The target is an HD/PDEase domain-containing protein from Dikarya.

Target sequence: MSSTTNDPIAEHGWTAVPLDPEAIFQGKPYLYEPGPILVKDIHFPSEDPIVAKAQQFAKEHLPPQTYNHSMRVFYWATAILHQQFPTHAAHLSPSTLALTALLHDIGTAAAFLTTTHLSFEFHGAITALHLLTPPTPTTSTTTSPTPLGSPPAPQAAQAAQAQAEAVCEAIIRHQDLGTRGSITFLGQLVQLATVYDNLGARPYLVHGATRDDVNGVFPRGGWGGCFAATIRREVGAKPWVHSTLLGGPGGEGFANAVEGNLLMAAYP

Starting nanobody (VHH), numbered sequentially along the chain: EVQLQASGGGLVQAGGSLRLSCAASRSILSTYTSGWYRQAPGKQRELVASISSGGITFYPDSVKGRFAISRDNAENTVYLQMNSLKPEDTAVYYCNTENGGVFIFWGQGTQVTVSS

A model of the two together, with the target as the first chain:
Amino acid sequence: MSSTTNDPIAEHGWTAVPLDPEAIFQGKPYLYEPGPILVKDIHFPSEDPIVAKAQQFAKEHLPPQTYNHSMRVFYWATAILHQQFPTHAAHLSPSTLALTALLHDIGTAAAFLTTTHLSFEFHGAITALHLLTPPTPTTSTTTSPTPLGSPPAPQAAQAAQAQAEAVCEAIIRHQDLGTRGSITFLGQLVQLATVYDNLGARPYLVHGATRDDVNGVFPRGGWGGCFAATIRREVGAKPWVHSTLLGGPGGEGFANAVEGNLLMAAYP
Amino acid sequence: EVQLQASGGGLVQAGGSLRLSCAASRSILSTYTSGWYRQAPGKQRELVASISSGGITFYPDSVKGRFAISRDNAENTVYLQMNSLKPEDTAVYYCNTENGGVFIFWGQGTQVTVSS
Repeated sequence: MSSTTNDPIAEHGWTAVPLDPEAIFQGKPYLYEPGPILVKDIHFPSEDPIVAKAQQFAKEHLPPQTYNHSMRVFYWATAILHQQFPTHAAHLSPSTLALTALLHDIGTAAAFLTTTHLSFEFHGAITALHLLTPPTPTTSTTTSPTPLGSPPAPQAAQAAQAQAEAVCEAIIRHQDLGTRGSITFLGQLVQLATVYDNLGARPYLVHGATRDDVNGVFPRGGWGGCFAATIRREVGAKPWVHSTLLGGPGGEGFANAVEGNLLMAAYP
Repeated sequence: EVQLQASGGGLVQAGGSLRLSCAASRSILSTYTSGWYRQAPGKQRELVASISSGGITFYPDSVKGRFAISRDNAENTVYLQMNSLKPEDTAVYYCNTENGGVFIFWGQGTQVTVSS
């Protein structure tokens, strides 16, 4: 017990699990009955420099409704993780989960949504990977050494490659809903949290007191309308995008399902 | 567009039985998880039975042994058989169905009142 060397596989959720949530829950609504857990009982890892960097980036690019959604996703995912998957909870980095939650919708920002041909989750994942592991300069033509005694470049926070790739993989797959194949544990956890917030899926998975508290701390501000409009705008501009898989031609089924989220309708 | 129509509620004496029905407007139930929920005044909506797409059933301890969920795919209907009813089972009962978290459909509630 004298070593805290973490396995990057377990630490960043590089564990294969079924894509189908029915299989991971064994056909049950939950493995363990959820209890209340409040925002004050969950630590958000803002002291980690890479999380602080990602949080600043999310605040700069996301409108308030999307930023609050991203924060709620972290708290839903944390509640589900600890109450349903204690073996994974023992090893999964809170920073890795926070990075994924903060950045999962970054591709929906106005600066990104229609300035690329890529689906928002794919462009968001590329953006996240570059943010978390910025490229080193191509150095064969850069011959000047850093002067001795120079201060380190400010804001140099980086993620380890395994962490950054886990975040990237989970963002790529976070709307890849289905019943066949496998996904990373981190990816499945983020899917569960995002569909809970966006669609009210599996309403029994988070205790009602937890739902009240998280929505109180991070208000929705019309999130259903905001995200539905974003889906419609993307599909209108880019009719090939991944969201059409969820809602059929034109993406209208998915947008309508987001607006029809009865579980969340009472929360401002 | 899927619509769920819940029915079969009513007034019943303690110890009695009721059967609730939830009819879907399309043939989707064989690929969806379905559930019955109840909500008493001032309380959170709570799950009372679920049936997975593969037919696996689940019940919380409060109703286990007294309630039975079933599905008839040919009639696009999910049922809740409620036996040995108690006054604390009094609530509005709702059905839902969902497919892997992508689409969630709720029925309107049906009132169940159990008198002592």

All structures and binding outcomes here are computed predictions, not measurements.

The first candidate is G101L in CDR3, which is predicted to leave the binder holding the target about as tightly as before. Gly101 only grazes target Val195, Leu199 and Ala201, whereas the leucine rests against target Leu177. Binder Val102 moves from Leu177 to target Leu199 and Phe254, while binder Phe103 loses target Ala257 and binder Ile104 loses target Gly200. These exchanges may cancel out. The starting design remains the parent sequence.

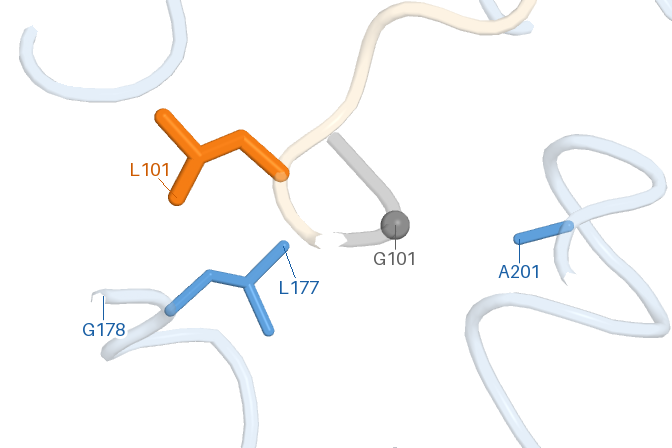
G101L, with the old residue in gray, the new one in orange and target Leu177, Gly178 and Ala201 in blue. Throughout, dashed lines are the polar contacts of just the one model drawn; the text goes by what most predictions agree on, which may be fewer bonds.

After F103Y, also in CDR3, the binder is expected to hold on about as tightly as the parent sequence does. Phe103 lies against target Ala257. Tyrosine keeps that contact, reaches target Gly247, and hydrogen bonds to the backbone of target Gly248, Glu252 and Gly253, while binder Glu98 stops packing against target Arg202. The new bonds may only repay the cost of taking a hydroxyl out of water. The edit is dropped.

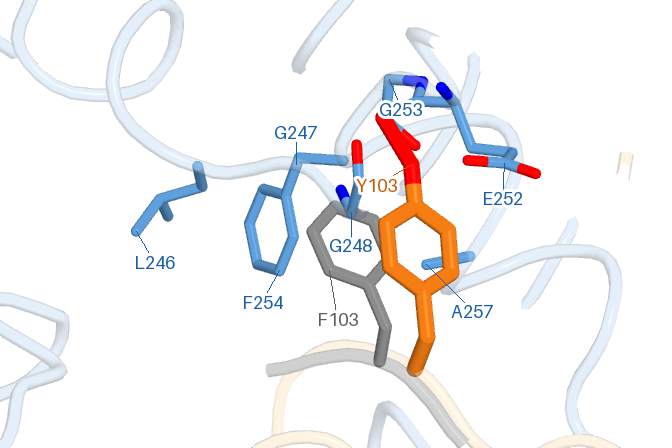
F103Y with target Gly247, Gly248, Glu252, Gly253 and Ala257.

As modelled, S52T/V102A is a large loss for binding. In the parent sequence, Ser52 in CDR2 sits against target Gly27 and Val102 in CDR3 against target Leu177. The candidate cannot be placed reliably on the target, so its contacts are unknown. Threonine adds a branch close to the target backbone and alanine removes nonpolar surface; either could be responsible, and neither is kept.

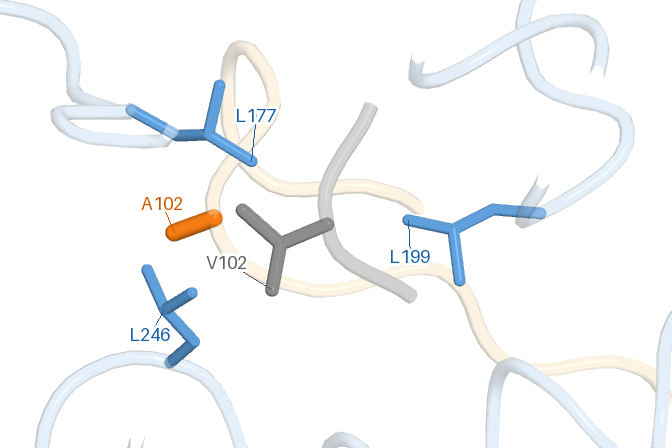
V102A with target Leu177, Leu199 and Leu246.

The prediction is that I104V leaves the binder gripping the target more tightly. Ile104 in CDR3 spans target Leu199, Gly200 and Ala201, while valine, one carbon smaller, meets only Ala201. The contacts do not explain the gain, though the smaller side chain may fit more easily against this stretch. I104V enters the parent sequence.

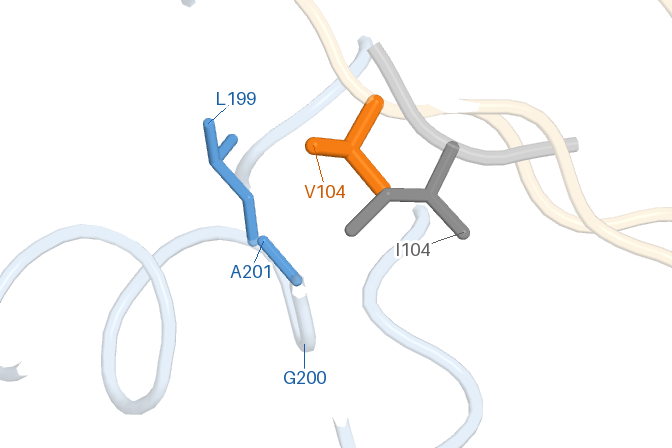
I104V with target Leu199, Gly200 and Ala201.

After G100A, the computed hold on the target is about as tight as that of the parent sequence. Gly100 in CDR3 has no consistent partner, and the added methyl group only brushes the target loop at Leu177, Gly178 and Thr179. There seems to be room for alanine but little for it to bury. Glycine stays.

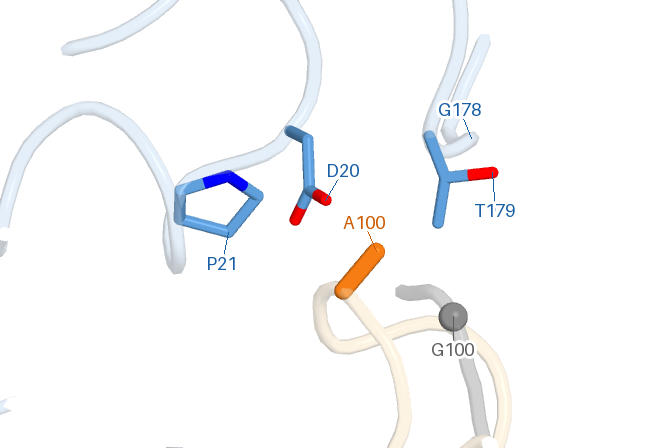
G100A with target Asp20, Pro21, Gly178 and Thr179.

By the prediction, T33S/G101L is a gain for binding. In CDR1, Thr33 hydrogen bonds to target Glu22, which serine hardly reaches. In CDR3, leucine turns a glancing contact with target Leu177 into nonpolar packing, and binder Val102 picks up target Leu199 and Phe254. Framework Gln44 loses its hydrogen bond to target Arg211. Extra hydrophobic burial may outweigh the lost bonds, but G101L alone is neutral in the starting design and T33S is not tested alone, so neither can take the credit. Both are carried forward.

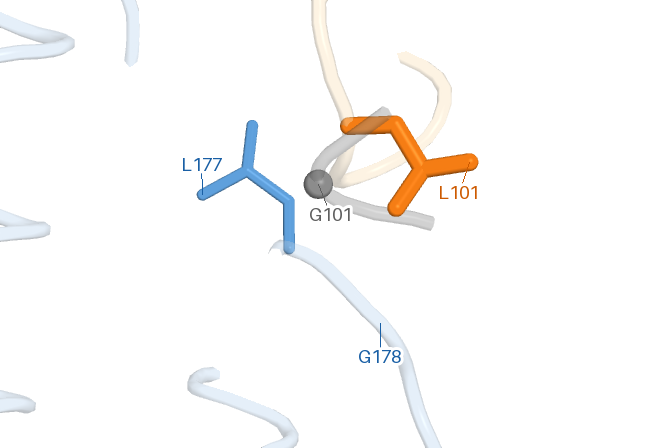
G101L with target Leu177 and Gly178.

I56T is expected to leave the binder attached about as tightly as before. Isoleucine and threonine at this CDR2 position both lie against target Gly27. Both branch at the first side-chain carbon, and that shape may be all a contact with glycine needs. The parent sequence keeps Ile56.

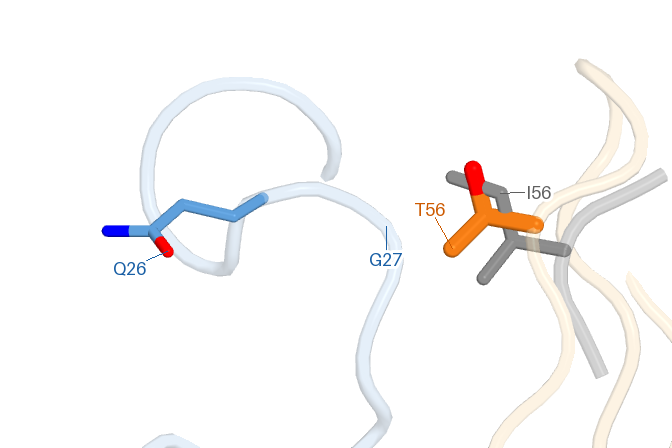
I56T with target Gln26 and Gly27.

After F58G, the binder is predicted to hold on far more loosely than the parent sequence does. The ring of Phe58 in CDR2 covers target Pro29 and Tyr30, while glycine retains only a faint contact with Pro29. Binder Asp61 also comes close to target Glu33, bringing negative charges together. Proline and tyrosine are good partners for an aromatic ring, so its removal is the likely cause, perhaps compounded by repulsion. The edit is dropped.

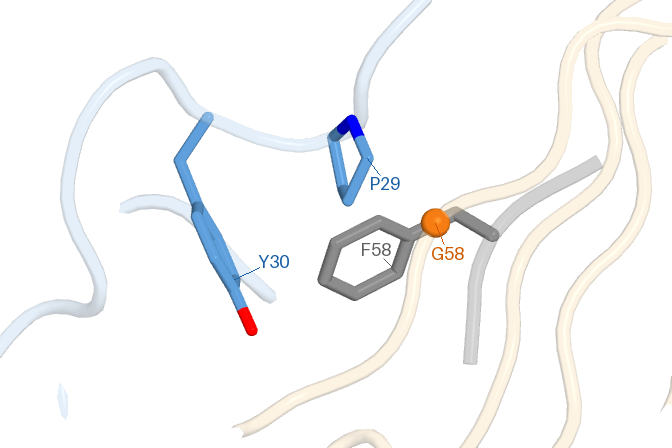
F58G with target Pro29 and Tyr30.

In the computed comparison, S50A/S52T is a large loss for binding. Both serines are in CDR2, where Ser50 skims target Pro29 and Ser52 rests on target Gly27. No dependable bound arrangement emerges for the candidate. It shares S52T with the earlier pair that behaves this way, which suggests little room for an extra methyl near Gly27, although that edit is never isolated. Both serines stay.

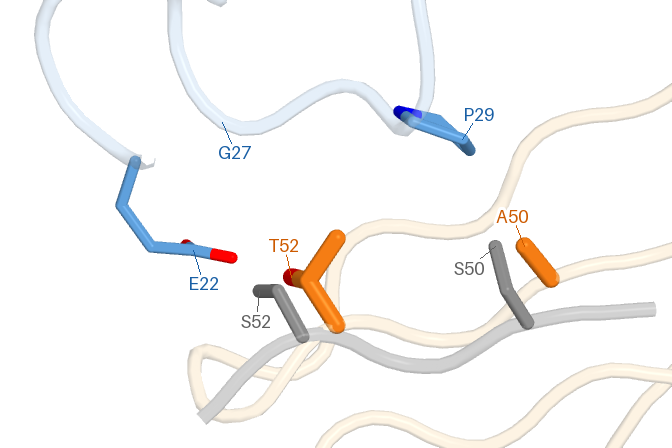
S50A/S52T with target Glu22, Gly27 and Pro29.

I56S/N96Y is predicted to leave the binder far less tightly bound. Serine in CDR2 gives up most of the contact that Ile56 makes with target Gly27. In CDR3, Asn96 only grazes target Pro203, while tyrosine settles against target Tyr204. Binder Tyr37 and Glu98 gain hydrogen bonds to Tyr204, and binder Phe103 gains target Ala257. However, binder Leu101 loses target Leu177 and binder Val102 loses target Leu199. The lost nonpolar packing may matter more than the additions, but the effects of the two edits cannot be separated. Neither is kept.

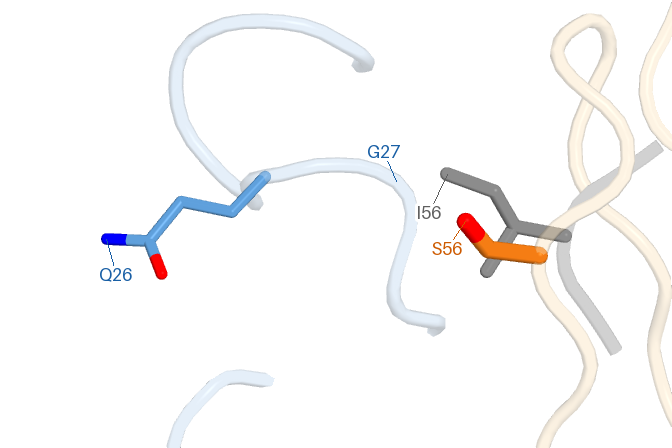
I56S with target Gln26 and Gly27.

After G100A/V102Y, the modelled binder holds the target more tightly than the parent sequence does. Val102 touches target Leu199, Leu246 and Phe254, whereas the larger tyrosine occupies a different nonpolar patch formed by target Pro21, Leu177, Leu192, Val195 and Ala201. Binder Phe103 takes over Leu199 and Phe254 and adds target Ala257. Ala100 lightly touches target Gly178 and Thr179, where glycine has no steady partner. Two adjacent CDR3 rings plausibly fill this hydrophobic surface better, though V102Y is not tested without the alanine. Both edits enter the parent sequence.

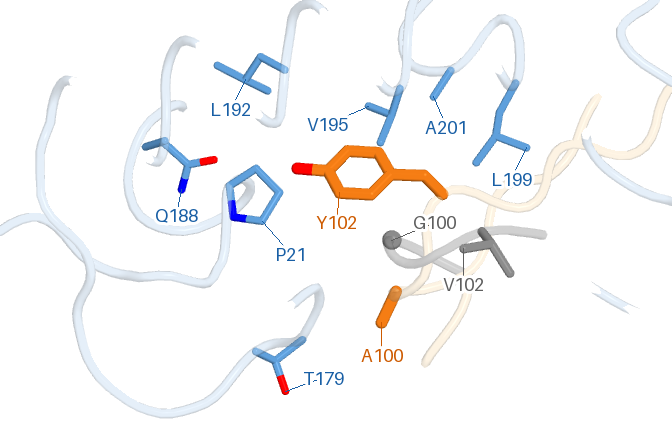
G100A/V102Y with target Pro21, Thr179, Leu192, Val195, Leu199 and Ala201.

As predicted, F58H counts as a gain for binding. Phe58 contacts target Lys28, Pro29 and Tyr30; histidine keeps Pro29 and Tyr30, and binder Phe103 gains target Gly247. Taken with F58G, this suggests that the position needs a flat ring and that a smaller, more polar one can serve. Why histidine does better is not clear from the contacts. The edit is carried forward.

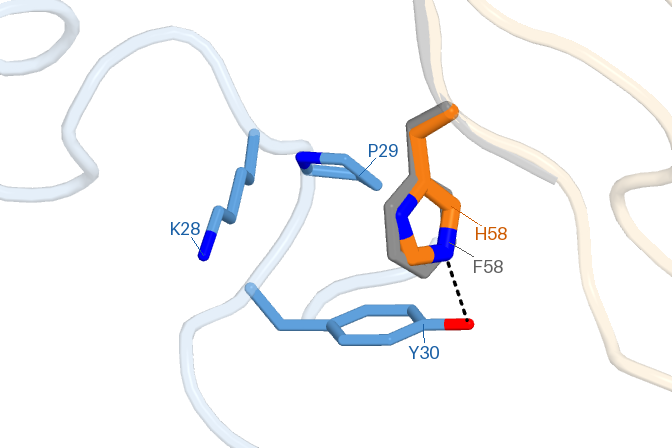
F58H with target Lys28, Pro29 and Tyr30.

L101G/F103Y is expected to leave the binder holding the target much less tightly. Glycine gives up the packing of Leu101 against target Leu177 and only skims target Val195, Leu199 and Ala201. Tyr103 hydrogen bonds to the backbone of target Gly247 and keeps target Gly253 and Ala257, but lacks the contacts of phenylalanine with target Leu199 and Phe254. Between them, binder Tyr102 loses target Pro21, Val195 and Ala201. Exchanging these residues singly makes little difference in the starting design, so the three positions may now depend on one another. The parent sequence is unchanged.

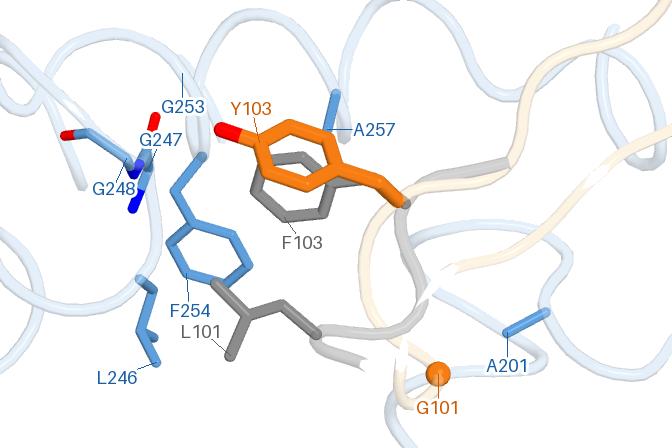
L101G/F103Y with target Ala201, Gly247, Gly253, Phe254 and Ala257.

After G54L, the predicted hold on the target is looser than that of the parent sequence. Gly54 in CDR2 is just within reach of target Glu22. Leucine finds no lasting partner, and binder Phe103 loses target Gly247. The edit may expose a nonpolar side chain for no return, or restrict a turn that relies on the flexibility of glycine. It is dropped.

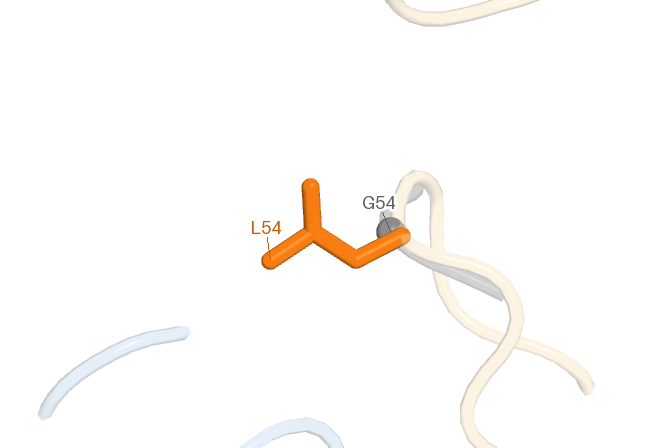
G54L, with no target residue near enough to be drawn.

By the computation, F103L is a large loss for binding. Phe103 spreads across target Leu199, Gly247, Gly253, Phe254 and Ala257, while leucine keeps only Phe254. Hydrophobicity alone appears insufficient here, and the breadth of the ring is probably what bridges these residues. Phe103 stays.

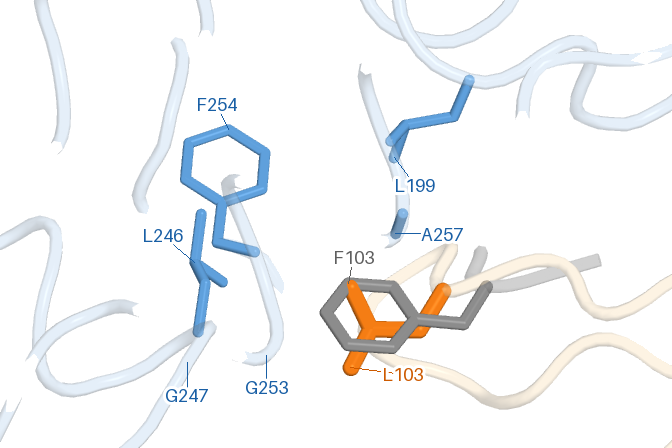
F103L with target Leu199, Gly247, Gly253, Phe254 and Ala257.

The best design overall carries T33S/F58H/G100A/G101L/V102Y/I104V. It is predicted to bind far better than the starting nanobody, and its interface is modelled with confidence.

Final sequence: EVQLQASGGGLVQAGGSLRLSCAASRSILSTYSSGWYRQAPGKQRELVASISSGGITHYPDSVKGRFAISRDNAENTVYLQMNSLKPEDTAVYYCNTENALYFVFWGQGTQVTVSS

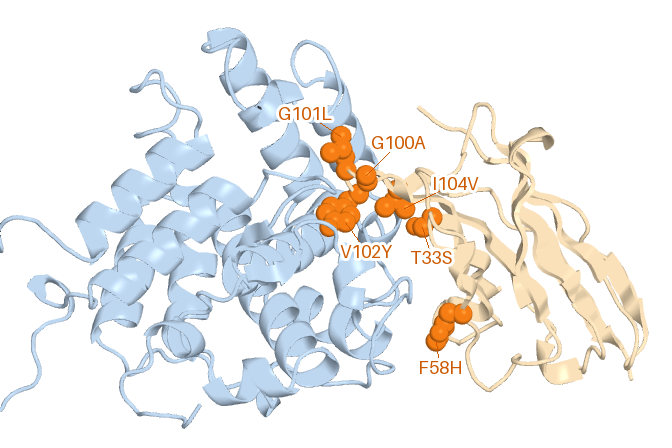
The whole final complex, with the target in pale blue, the binder in pale orange and the side chains that differ from the start as orange spheres.

Against this target, the predictions favor a CDR3 that covers a broad nonpolar surface with well-fitted side chains. Leu101 meets target Leu177, Tyr102 lies among target Pro21, Leu177, Val195 and Ala201, and Phe103 bridges target Leu199, Phe254 and Ala257. At binder position 104, beside target Ala201, valine is preferred to isoleucine. In CDR2 they favor a ring at position 58 over target Pro29 and Tyr30, with histidine ahead of phenylalanine. They also favor keeping Ser52 and Gly54, and accept isoleucine or threonine at position 56 against target Gly27.

Several unedited binder residues complete the modelled interface, so their preferences are untested. Ser53 hydrogen bonds to target Glu22, Glu98 to the backbone of target Arg202, and Gln44 to target Asp212. Framework Tyr37, Leu47 and Trp106 together supply aromatic and aliphatic packing against target Pro29, Pro203, Tyr204 and Leu262.

The predictions argue against removing the ring at binder position 58 or 103 and against leucine at 54. They also disfavor I56S/N96Y, both pairs containing S52T, and L101G/F103Y once Tyr102 is present. Candidates that add hydrogen bonds show no predicted gain, so such bonds look like a poor exchange for the nonpolar packing of CDR3.